Side-chain edits at the interface between a minibinder and a YHYH protein

A phenylalanine, set beside a glutamate in a loop, gave this site on the YHYH protein from Alphaproteobacteria its character, offering an aromatic ring and a negative charge side by side. An 82-residue minibinder against the site was edited in successive mutants, each compared with the best design up to that point, the current lead. All structures and outcomes described here were computed, and none was checked by experiment.

The target sequence, possibly one domain of the protein, was: MQNSADYFKETEIDATITTQPVYSDTSTDTSLGRIGVALSGAQIFNDYENPDRSVVAIDDQVVHDHVAFLDNCNGHTLVDGTNYHYHGIPVCIAEAAAQAGQHSRMIGVLADGFPVYGNNDVGGIVVVNDDLDACSGHSGPTPEFPEGIYHYHLTADEAPYMIDCYHGEVDVAANNGPGGGGAAPDFAAVADQLGITEAELVGALGDTRPPDFAAAAQALGVSEDDLRAAMPAPGQ

The starting binder was: MELEEILKRLGLRAEVSETEDGDLDVEVPRQTAEVVAILVAQLLRGGLKNSPFKDLDDMEIYIIPSEDGRRVIVRFRRKERR

Computed backbone of the complex, before any changes:
Amino acid sequence: MQNSADYFKETEIDATITTQPVYSDTSTDTSLGRIGVALSGAQIFNDYENPDRSVVAIDDQVVHDHVAFLDNCNGHTLVDGTNYHYHGIPVCIAEAAAQAGQHSRMIGVLADGFPVYGNNDVGGIVVVNDDLDACSGHSGPTPEFPEGIYHYHLTADEAPYMIDCYHGEVDVAANNGPGGGGAAPDFAAVADQLGITEAELVGALGDTRPPDFAAAAQALGVSEDDLRAAMPAPGQ
Amino acid sequence: MELEEILKRLGLRAEVSETEDGDLDVEVPRQTAEVVAILVAQLLRGGLKNSPFKDLDDMEIYIIPSEDGRRVIVRFRRKERR
Repeated sequence: MQNSADYFKETEIDATITTQPVYSDTSTDTSLGRIGVALSGAQIFNDYENPDRSVVAIDDQVVHDHVAFLDNCNGHTLVDGTNYHYHGIPVCIAEAAAQAGQHSRMIGVLADGFPVYGNNDVGGIVVVNDDLDACSGHSGPTPEFPEGIYHYHLTADEAPYMIDCYHGEVDVAANNGPGGGGAAPDFAAVADQLGITEAELVGALGDTRPPDFAAAAQALGVSEDDLRAAMPAPGQ
Repeated sequence: MELEEILKRLGLRAEVSETEDGDLDVEVPRQTAEVVAILVAQLLRGGLKNSPFKDLDDMEIYIIPSEDGRRVIVRFRRKERR
């Protein structure tokens, strides 16, 4: 097994996320791919599975019908098994840091440099979207910044669950470049594992949501078990 | 140290020390280096009561491999001002 070193690649810190966040009166939409980094080292994504912002990952029927599409911590990898990231409150981090009756502990930093928190405000009050600005943020004290800071909260009740715009000044090109993990799934690798072409795989999966994996497997001449096992998300 | 307490409460496996030259070293697992660099820089600028950097506008941040390839040292050094 020669590829475990790939999971320890150094991330260059230089110039990608500012250490001096600056609040902006205008917001900048987040895009598909990494919008921030969590304390686990995993990437934070926005709400959406697609660039046109029409499919919310937590609410998507396909996501919920595939039990392993998001794991029990609301994360998953890209198709090629890399770039573990969150589309919802990373409950494994947030629960470990949270204390009853207290503001959530910090769970990460967004690309504009402002911190990201779980869904509890001062006093342990559950945060809902009406408590927050349009980018899911507000200013106030946190456990790490008791004098106050602009910060984001993730929420659990209804969309937006994640952060869909930056309210800080941000260099989007530097943070969402080709290596940002927002690339389309690598169906070429899946197709190679199955002994078919990428065009055959994509054609058989179709445009319907959710994909009919039984029908796709039949069309491809592979077993459904093999097709599901080759797909990037763990699940059925 | 106040920084160590904050990092511990956040669940980070961090070892904090000072170098002889007055730099602050934070040794962490490699995968957390980026977020630790950002978090600690922000804490040093405004979040800590007893920060050696509270009077500085600029700092330099280095990622230094440790002999254990699974960990790195994030080093915070004052920039000299003219």

At the start, the binder engaged mainly through its second helix. Its V35, I38, L39 and L43 supplied nonpolar packing, while E34, Q42 and R45 made polar contacts. R9 and L10 contributed from the first helix, and I63 from the third strand.

The short version for E to D at position 27 was that predicted binding stayed about the same. Neither acid made a lasting contact with the target from this position in the binder's second strand, so shortening the side chain presumably had little to disturb. The edit was not retained.

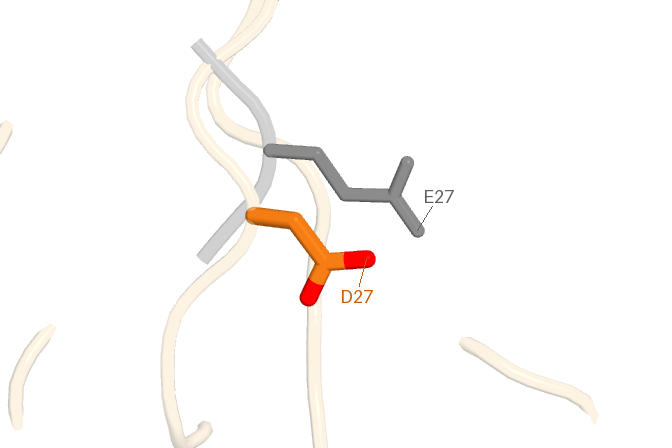
E to D at position 27, with the old side chain gray and the new one orange; target residues, blue in the close-ups, were too distant to be drawn here. Each close-up shows one of several predicted models, with close polar atoms joined by dashes; some don't hold up in repeat predictions, and the text doesn't count them.

The predicted effect of L to I at position 10 was strongly negative. From the first helix, the leucine had rested against target L39, R105, M106 and E144, whereas the mutant could not be placed reliably on the target. Isoleucine is equally large but branches nearer the backbone, which may have suited both the helix and this surface less well. Leucine stayed.

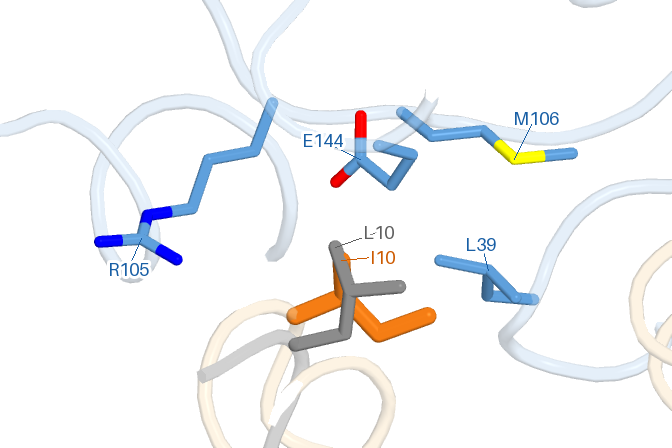
L to I at position 10, with target L39, R105, M106 and E144.

Against the target, the mutant with V to L at position 35 was predicted to perform far worse than the current lead. This second-helix valine had fitted against target V37, A38 and L39. No dependable arrangement emerged for leucine, so crowding by the larger side chain remained only a plausible explanation. Valine was kept.

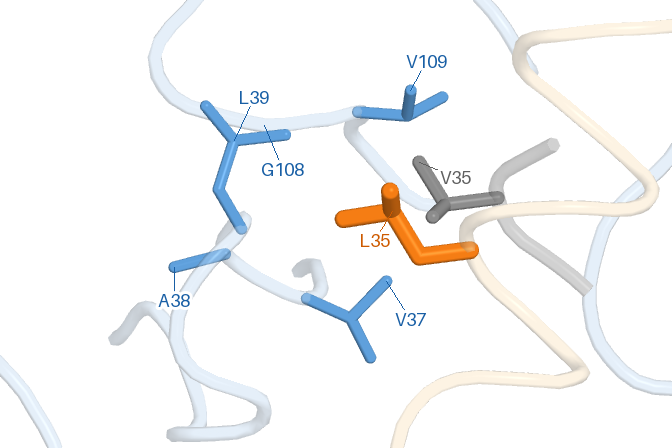
V to L at position 35, with target V37, A38, L39, G108 and V109.

For Q to R at position 42, computed binding was much lower. The glutamine, also in the second helix, had lain against target T19, P21 and F145 while hydrogen bonding to the backbone of G113. The arginine mutant gave no trustworthy complex and was discarded. A longer, charged side chain probably fitted poorly where a neutral amide had reached the backbone among largely nonpolar neighbours.

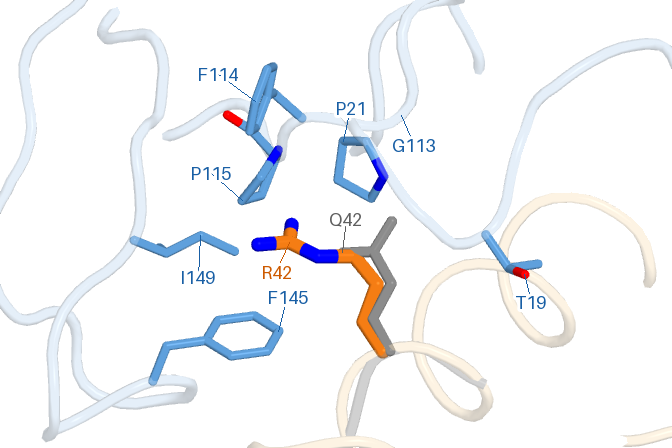
Q to R at position 42, overlaid on the earlier pose, with target residues including T19, P21, G113 and F145.

With I to S at position 63 in place, the binder was predicted to outperform the current lead. The isoleucine had touched target I13. In the mutant the binder shifted, and serine lay against target P185 with a backbone-to-backbone hydrogen bond to P232. The smaller residue may have let the third strand approach these target loops, since the new bond did not use its hydroxyl. This mutant became the current lead.

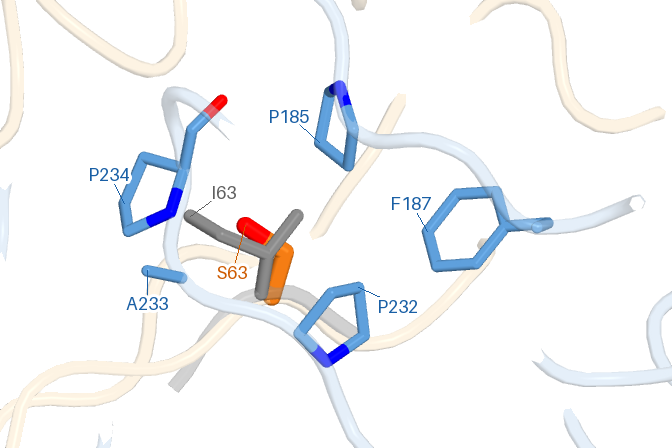
I to S at position 63, with the old binder overlaid on the new pose beside target P185, F187, P232, A233 and P234.

The short version for R to N at position 9 was no likely change in modelled binding. The first-helix arginine had rested on target R105 and made a backbone hydrogen bond with it. Asparagine kept only the packing, and the pose moved. Relief from neighbouring positive charges may have offset the lost bond. The current lead was unchanged.

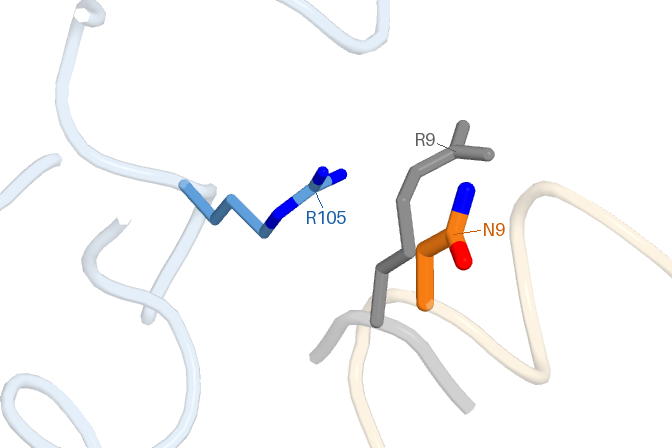
R to N at position 9, beside target R105.

The joint effect of R to N at position 9, G to S at position 47 and I to S at position 61 on predicted binding was positive. N9 again kept only its packing on target R105. In a binder loop, G47 had grazed target E144 and F145, whereas serine hydrogen bonded to the E144 backbone. In the third strand, I61 had packed against target P234, but serine only brushed A233 and P234. Binder Q42 also lost contact with target P21. The new hydrogen bond was a plausible contributor, although the gain could not be assigned to one edit. All three were carried forward.

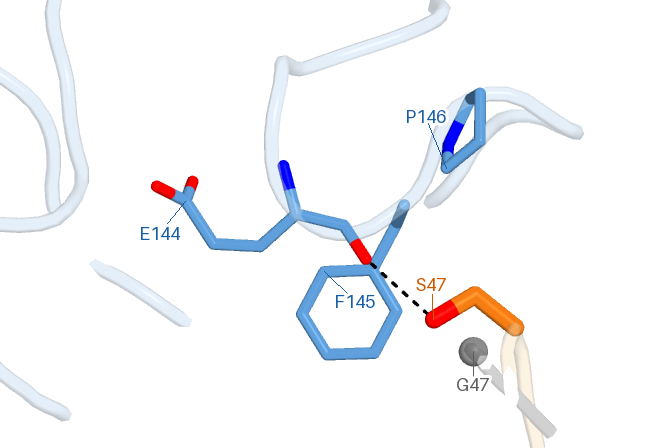
G to S at position 47, with target E144, F145 and P146.

Against the target, the form with S to I at position 47 performed far worse in the prediction than the current lead. Isoleucine exchanged the hydrogen bond for packing against target E144, F145 and P146. Elsewhere, binder E15 lost its salt bridge to target R209, and binder R30 lost both its packing on F187 and its salt bridge to E198. Added bulk in this loop may thus have unsettled other parts of the interface. Serine stayed.

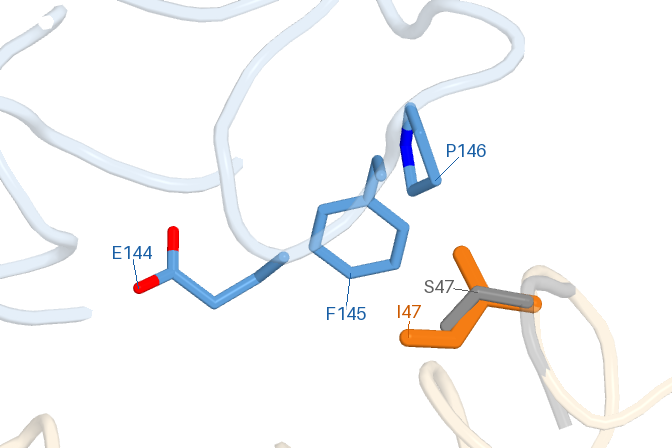
S to I at position 47, with the old binder overlaid on the new pose beside target E144, F145 and P146.

For E to D at position 27 together with S to K at position 47, expected binding was lower. By now binder E27 formed a salt bridge with target R209, which aspartate preserved. Lysine gave up the bond to the E144 backbone and scarcely reached F145. Binder T19, Y62 and E67 gained contacts with target P210, F213 and G206, respectively, but R30 lost its salt bridge to target E198. The contacts cast more suspicion on lysine without isolating it, and neither edit was kept.

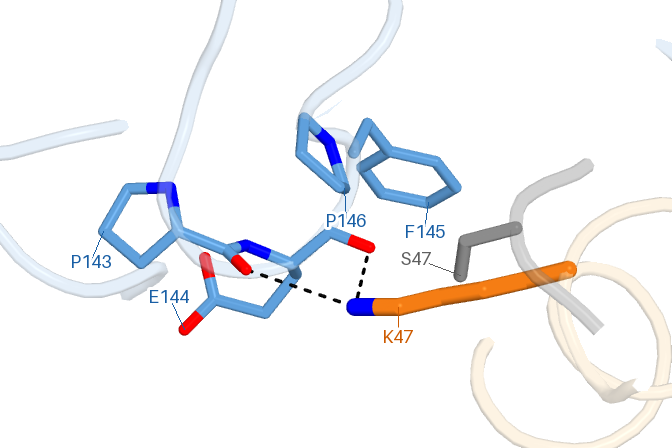
S to K at position 47, with target P143, E144, F145 and P146.

With Y to L at position 62 and S to P at position 63 in place, the binder was predicted to underperform the current lead. Y62 had rested on target M231, while leucine found no stable partner. Proline left target P185 and P232 for E12 as the pose shifted. Binder E34 gained packing on target V37, but the salt bridges to R209 disappeared, as did the bond from binder R30 to the P185 backbone. Proline has no backbone amide hydrogen to donate, which may have mattered, as may the loss of the aromatic ring. Both edits were dropped.

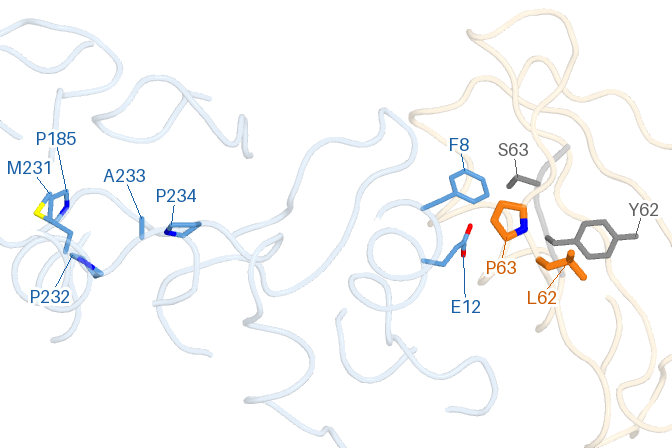
Y to L at position 62 and S to P at position 63, with target residues including E12, P185, M231 and P232.

The short version for L to Q at position 10, V to L at position 35 and R to H at position 45 was much weaker predicted binding. Glutamine still touched target L39 and hydrogen bonded to E144, but no longer packed on R105 or M106. L35 kept target V37 and L39 but lost A38, and histidine, in the second helix, lost the arginine's contact with target Q20. Binder S61 gained packing on P234, while E34 lost its salt bridge to target R34. Leucine at position 35 had already fared badly alone, though its share here was unknown. The mutant was set aside.

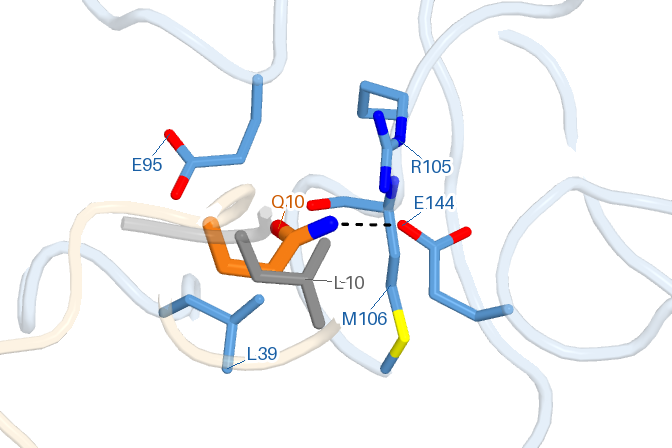
L to Q at position 10, with target L39, E95, R105, M106 and E144.

The computed effect of S to G at position 63 was negative. The binder shifted, and glycine bonded to the backbone of target T11 in place of P232. Binder E34 and Y62 picked up target A15 and E10, but the R209 salt bridges and the bond from R30 to the P185 backbone were lost. Small size alone therefore seemed insufficient, perhaps because glycine left the strand too flexible. Serine was retained.

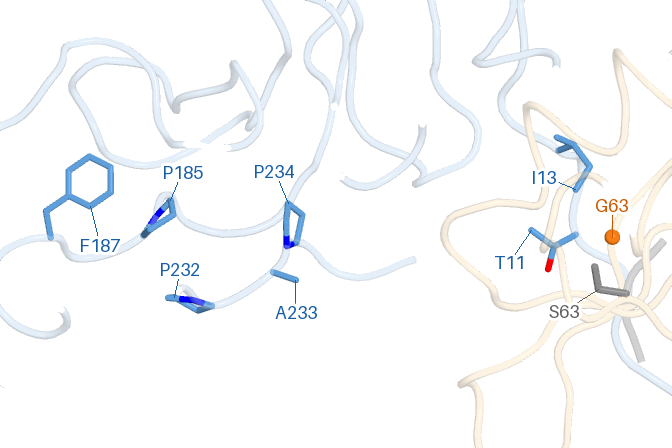
S to G at position 63, with target residues including T11, I13, P185 and P232.

Against the target, the mutant with L to K at position 43 and L to A at position 56 was predicted to perform better than the current lead. In the second helix, L43 had packed on target E144 and F145. Lysine kept the contact with the ring, hydrogen bonded to the E144 backbone and formed a salt bridge with E147, consistent with its nonpolar stem and charged tip. Binder S47 lost its own bond to E144, while binder Q31, E34 and L39 gained packing on target S40, V37 and E144, respectively. Loop position 56 had no persistent target contact before or after, making lysine the likelier, though unproven, cause. Both edits entered the current lead.

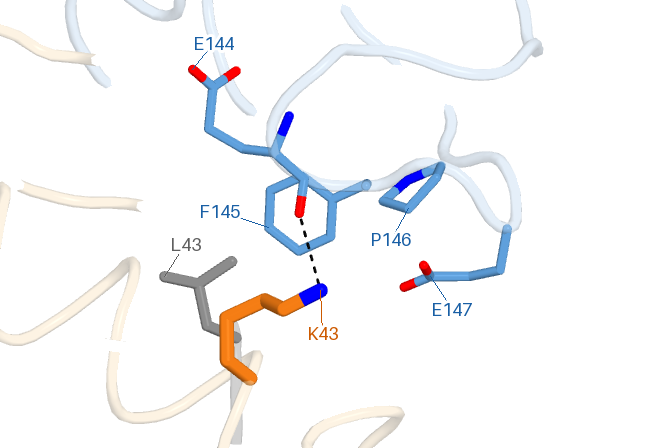
L to K at position 43, with target E144, F145, P146 and E147.

For N to Y at position 9, R to M at position 30 and E to D at position 67, predicted binding was far lower. N9 had only skimmed target A97 and R105, and loop residue E67 had only skimmed V202, G206 and R209. In contrast, second-helix R30 had packed on target A184 and F187, bonded to the P185 backbone and paired with E198. Methionine could not reproduce those polar contacts, but with no reliable model of the mutant complex, the cause remained uncertain. None of these edits was kept.

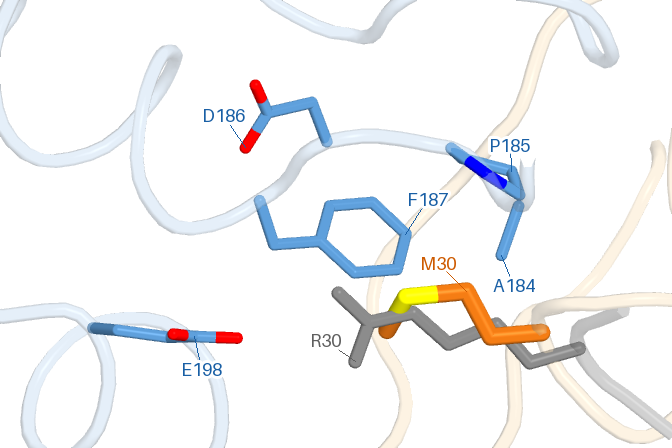
R to M at position 30, overlaid on the earlier pose, with target A184, P185, D186, F187 and E198.

With E to W at position 15 and E to F at position 27 in place, the binder was expected to underperform the current lead. The glutamates, in the first and second strands, had both paired with target R209, and neither aromatic replacement held a contact. The binder moved, bringing its E60 near the like charge of target E12, S61 into a backbone bond with I13, and Y62 against E10. Binder R30 lost its hold on A184, P185 and F187. The acids therefore appeared to help anchor the pose, and both were kept.

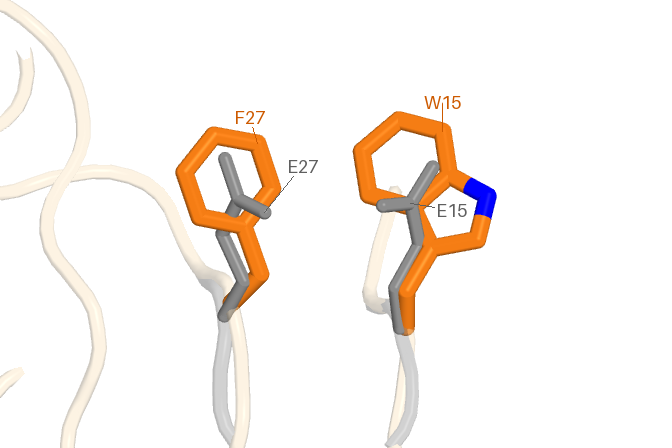
E to W at position 15 and E to F at position 27, with the old binder overlaid on the new pose and no target residue near enough to draw.

The best design overall combined R to N at position 9, L to K at position 43, G to S at position 47, L to A at position 56, and I to S at positions 61 and 63. It was predicted to bind far better than the starting binder, and its interface was modelled with confidence.

Its sequence was: MELEEILKNLGLRAEVSETEDGDLDVEVPRQTAEVVAILVAQKLRGSLKNSPFKDADDMESYSIPSEDGRRVIVRFRRKERR

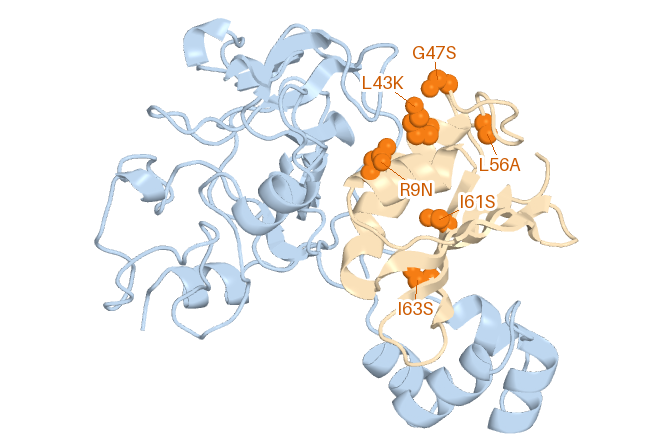
The whole final complex, with the target pale blue, the binder pale orange and the side chains that differed from the start as orange spheres.

Taken together, the predictions favored a closely fitted nonpolar centre, with binder L10 and L39 on target M106, V35 on V37 to L39, and I38 on I17 and V109. Around target F145 they favored a neutral amide at position 42, lysine at 43 and a small polar serine at 47, the latter two both reaching target E147 in the final model. Elsewhere they favored acids at positions 15 and 27 facing target R209, arginine at 30 facing E198, and tyrosine at 62 with serine at 63 along M231 and P232, although several of these preferences rested on combined edits. The changes to avoid, by the same predictions, were isoleucine at 10, leucine at 35, arginine at 42, bulky residues at 47, glycine and probably proline at 63, and nonpolar replacements for the charged anchors.